Q: The target is a peptidase C2 calpain domain-containing protein from Panheteroptera, possibly just one domain of it: MYCSGNYQLAELNGEWKAGITAGGSRNDLELFSTNPQFLLSVGPKENHRTSVESYYSEENKFNKIMVSICLEQNQEKPLSHVAYFIYKTDKEERLSAEYFLVVPPEGDTGAFVNWRQLRHEFRLSPGLYVIIPATFLPNIVRKFTLTIQTFPPFYLKELPNCDQSLQ

The starting design is a 74-residue minibinder: VLVRRLPSPPGMVTYLIRMPRPSGSVSKESAPRYAESLARRLLAPGVDNFMIEVEDDDDEDDVEVIVRALVPVQ

How does it sit on the target?

A: All structures and outcomes here are computed, not measured. Binder F50 and I52 form backbone hydrogen bonds with target F112, while M51 between them rests against target H81, F112 and F136. Binder E53 hydrogen-bonds to target H81, and binder N49 meets the target loop at S25 and N27. From the binder's first helix, P32 and E36 reach target W115 and A111, respectively. This design is our first reference.

Q: What does N49→D do, in the binder loop before strand 3?

A: It is predicted to improve binding and becomes the reference. Aspartate trades asparagine's contact with target N27 for one with F112, and gains a salt bridge to target R26 and a hydrogen bond to its backbone. Pairing with that arginine probably helps.

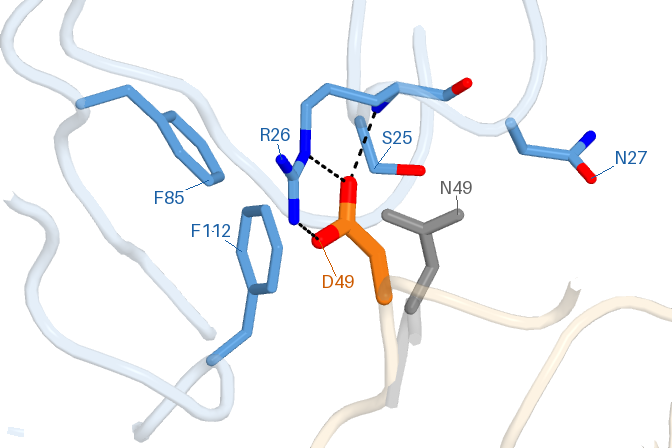
N49→D, with the old side chain gray, the new one orange, and target S25, R26, N27 and F112 blue. In every panel, a dashed line is a polar contact in that particular model; the discussion ignores those that don't recur across predictions.

Q: What about D49→E with M51→L in strand 3?

A: This mutant underperforms in silico. Glutamate keeps the salt bridge but loses the hydrogen bond to target R26's backbone and the contact with F112. Leucine has methionine's partners, while binder E53 loses its hydrogen bond to target H81. Either mutation could be responsible.

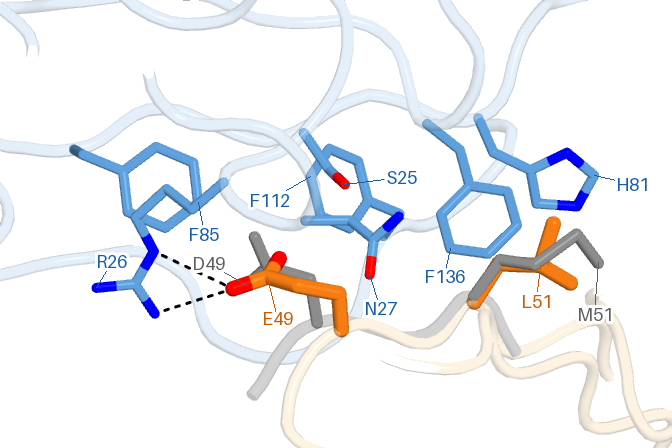
D49→E and M51→L beside target R26, H81, F112 and F136.

Q: And P32→L, in the first helix?

A: The calculation favors it, and it is carried forward. Proline touches only target W115, whereas leucine also reaches V113, plausibly covering more of this hydrophobic patch.

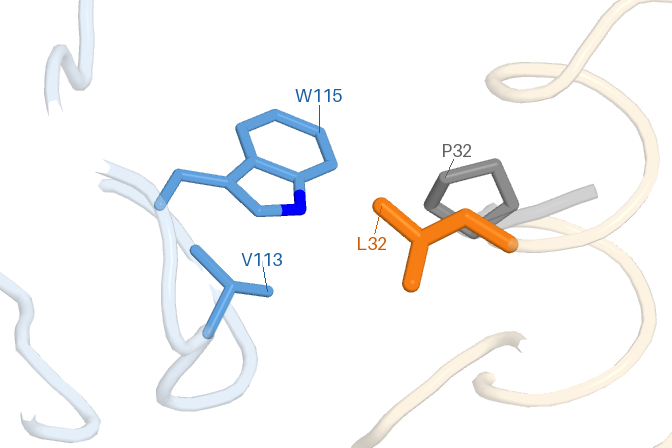
P32→L with target V113 and W115.

Q: How does R40→Q fare, further along that helix?

A: It is expected to be a weaker binder. Arginine only grazes target G110 and A111, and glutamine makes no lasting contact, so the contacts offer little explanation.

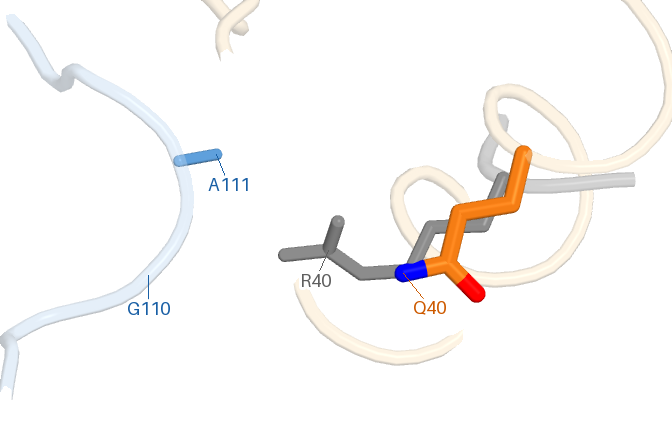
R40→Q near target G110 and A111.

Q: What happens with D48→R, a charge reversal in the binder loop?

A: It outperforms the reference in silico and replaces it. Aspartate hardly reaches target R26. Arginine lies against target R26 and L29 and hydrogen-bonds to R26's backbone, while its own backbone bonds to R26 and N27. Binder D49 also gains a backbone bond to target N27. This network seems to outweigh having binder R40 now near the like charge of target R26.

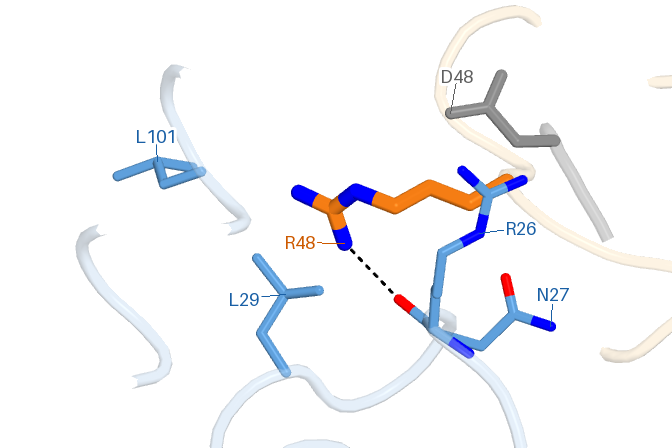
D48→R with target R26, N27, L29 and L101.

Q: Suppose R48→M and D49→S come together?

A: They are predicted to impair binding greatly. Methionine and serine merely brush the target, and the salt bridge and hydrogen bonds these positions make with target R26 and N27 disappear. Their separate effects are unresolved.

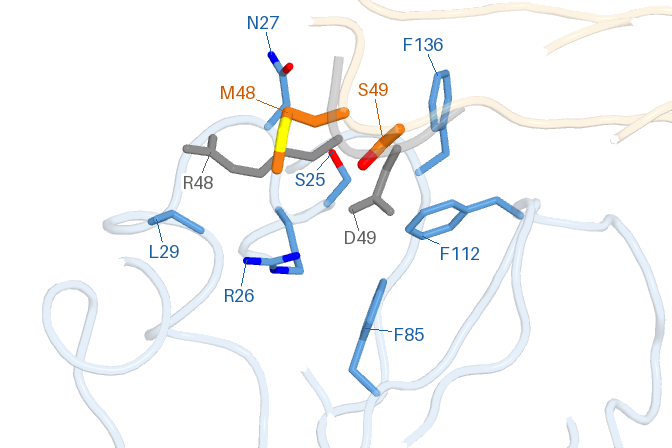
R48→M and D49→S beside target S25, R26, N27 and L29.

Q: What about just restoring asparagine, D49→N?

A: That is strongly disfavored by the calculation. Though similar in size, neutral asparagine loses the salt bridge and hydrogen bonds, retaining only contact with target S25 and F112. Binder R48 also loses part of its hold on target R26, suggesting that aspartate supports its neighbor.

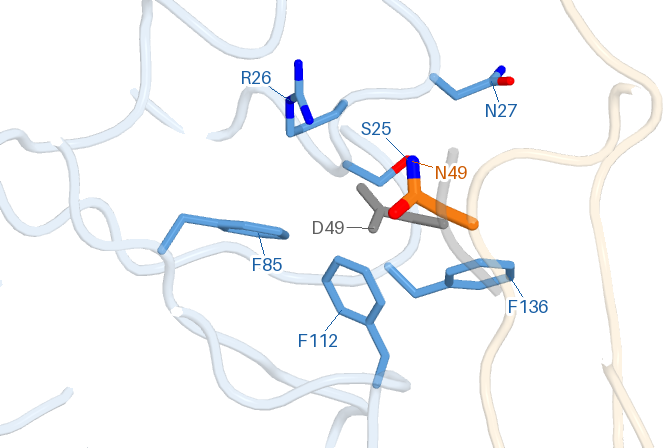
D49→N with target S25, R26, N27 and F112.

Q: And D49→E on its own?

A: A much weaker binder is expected. Glutamate keeps the salt bridge and hydrogen bond to target R26, but the backbone bond to target N27 goes, and binder R48 again loses contacts with R26. Charge alone appears insufficient: the extra methylene may disturb the loop's fit.

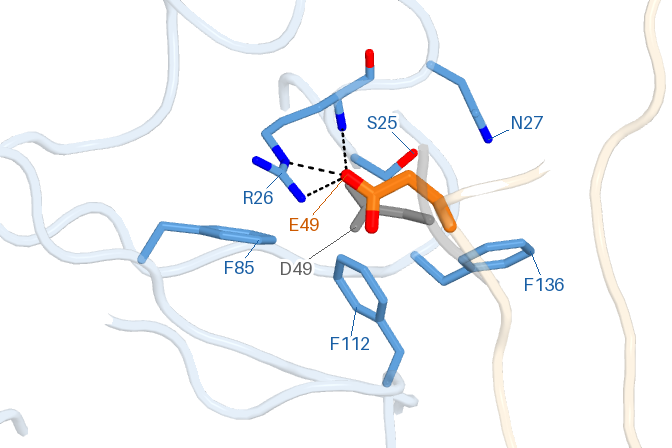
D49→E among target S25, R26, N27 and F112.

Q: How about L32→F in the helix with D49→H in the loop?

A: The pair underperforms by a wide margin in silico. Phenylalanine meets target V113 and W115 as leucine does. Histidine touches target R26 and N27 without aspartate's salt bridge or hydrogen bonds. That loss is a plausible cause, though neither mutation is isolated.

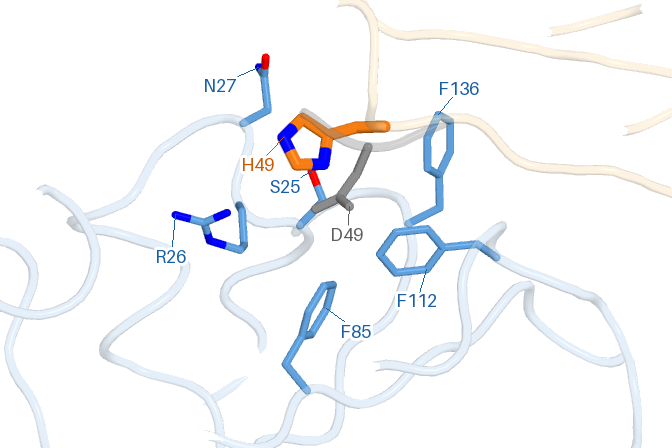
D49→H with target S25, R26, N27 and F112.

Q: What does F50→W do, just before strand 3?

A: It is predicted to impair binding. The backbone bond to target F112 survives, but contact with target A111 is lost, perhaps because the larger ring cannot settle in the same place.

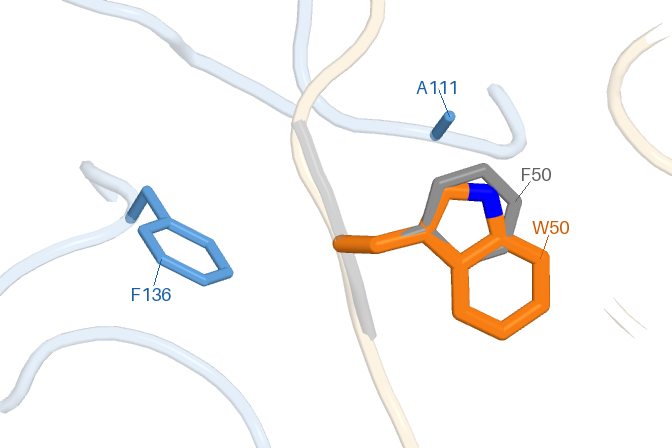
F50→W near target A111 and F136.

Q: And an aromatic residue in the loop, R48→Y?

A: The calculation disfavors it. Tyrosine only skims target R26 and N27, replacing neither arginine's hydrogen bonds nor its contact with target L29. Bulk alone seems not to serve here.

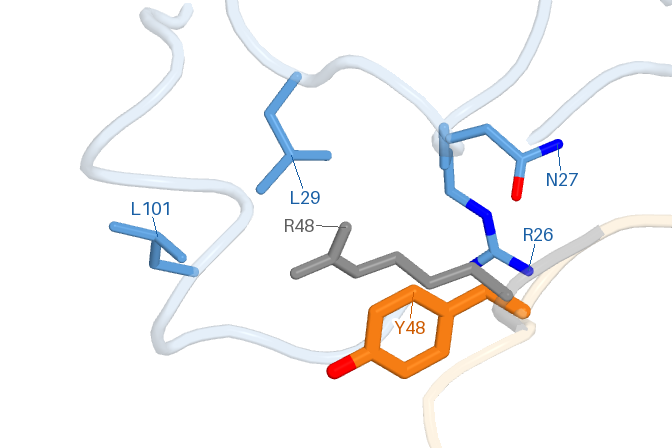
R48→Y beside target R26, N27 and L29.

Q: What about R68→N, on strand 4?

A: Predicted binding is essentially unchanged, so the reference keeps R68. Arginine lightly touches target H81 and F136, and asparagine only F136, consistent with a peripheral position.

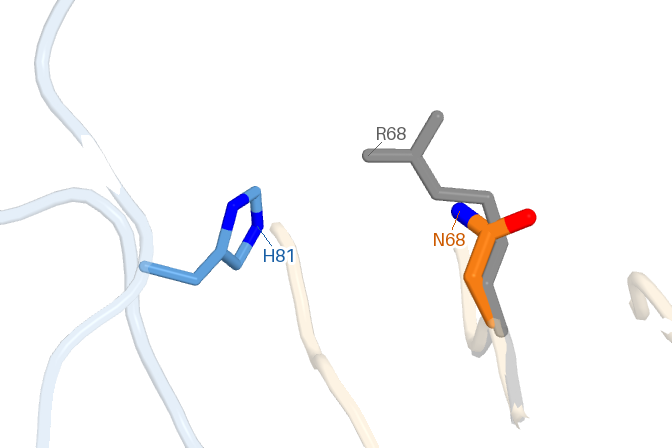
R68→N with target H81.

Q: How do E53→D in strand 3 and V73→P near the binder's C-terminus fare?

A: This mutant is expected to be a stronger binder, and both mutations join the reference. The shorter aspartate still touches and hydrogen-bonds to target H81 but gives up target N114. Neither valine nor proline contacts the target steadily. Proline might stiffen the tail, but the contacts do not explain the gain or assign it to either mutation.

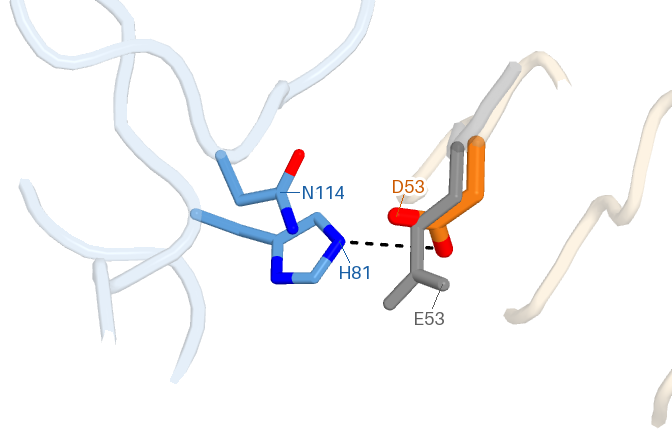
E53→D beside target H81 and N114.

Q: And S30→K, in the first helix?

A: It performs about the same in silico and is not kept. Neither serine nor lysine makes lasting contact with the target.

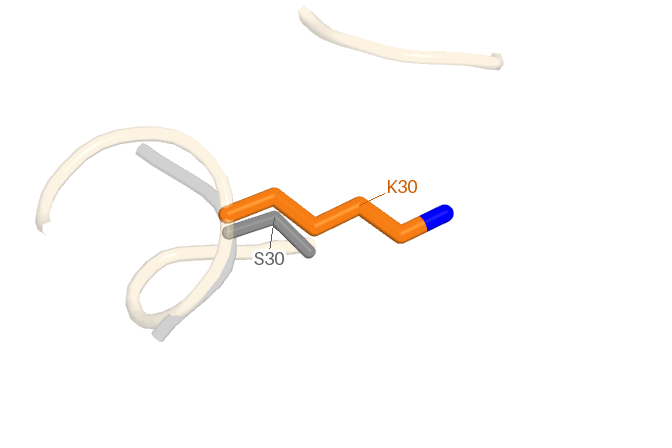
S30→K, with no target residue close enough to draw.

Q: What does R48→Y do in the present reference?

A: Again it is predicted to impair binding. The hydrogen bonds from this position to target R26 and N27 vanish, and binder L32 also slips off target V113.

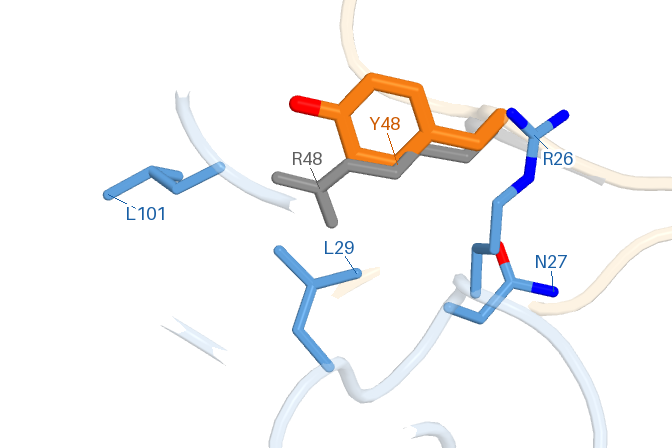
R48→Y with target R26, N27, L29 and L101.

Q: What about M51→E with D53→E, both in strand 3?

A: Together they are disfavored by the calculation. Both glutamates hydrogen-bond to target H81, and E51 adds contact with target F112. However, binder residue 53 no longer rests against H81, and binder R48 loses its backbone bond to target R26. A charge beside aromatic rings may be costly, but the mutations' effects cannot be separated.

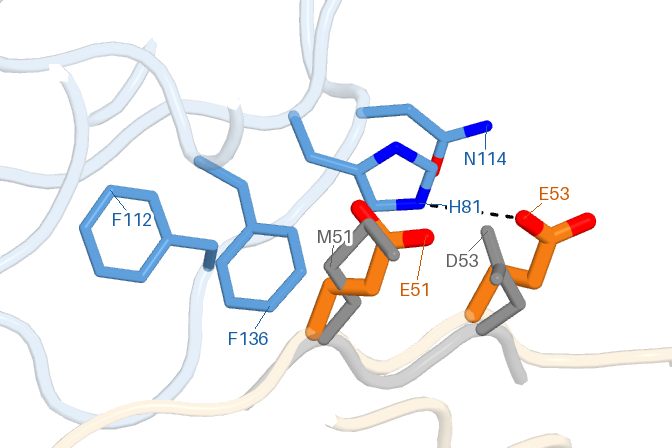
M51→E and D53→E with target H81, F112, N114 and F136.

Q: And R48→K in the loop with A69→L on strand 4?

A: This is expected to be a far weaker binder. Lysine keeps a backbone bond and contact with target R26, but loses the bond to R26's backbone and the links to target N27 and L29. Leucine, like alanine, scarcely meets target F136. Arginine's branched hydrogen-bonding tip may matter, although leucine could contribute to the loss.

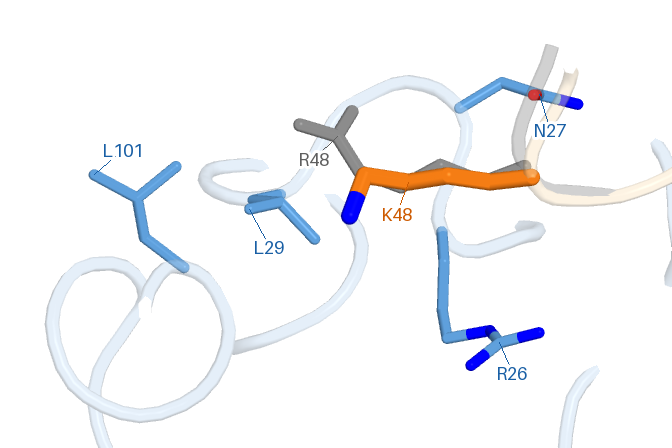
R48→K beside target R26, N27 and L29.

Q: Which design comes out best overall?

A: The one carrying P32→L, D48→R, N49→D, E53→D and V73→P. It far outperforms the start in silico, with a confidently predicted interface: VLVRRLPSPPGMVTYLIRMPRPSGSVSKESALRYAESLARRLLAPGVRDFMIDVEDDDDEDDVEVIVRALVPPQ

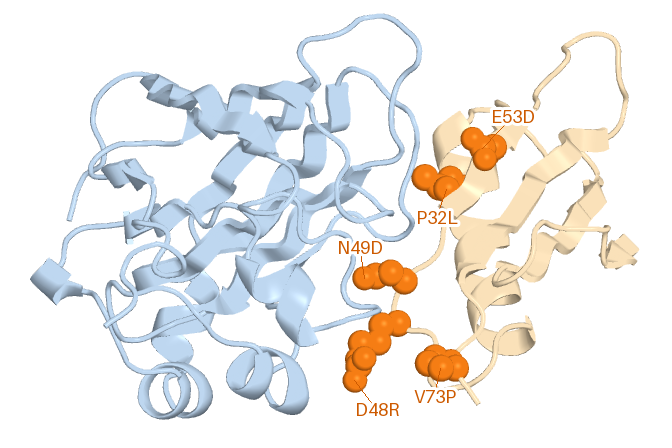
The final complex, with the target pale blue, the binder pale orange and side chains that differ from the start as orange spheres.

Q: So what does this target want from a binder?

A: The predictions favor arginine at binder position 48 and aspartate at 49, together gripping the target's R26 and N27 loop. They also favor leucine at 32 against target V113 and W115, and phenylalanine over tryptophan at 50, which joins binder I52 in backbone pairing with target F112. The preferred design has hydrophobic M51 against target H81 and F136, and a short acid at 53 bonded to H81, though that choice is only seen alongside binder P73.

The calculations argue most clearly against neutralizing or lengthening binder D49, and also against tyrosine at 48 or glutamine in place of R40. The mutations at binder positions 30 and 68 make little predicted difference.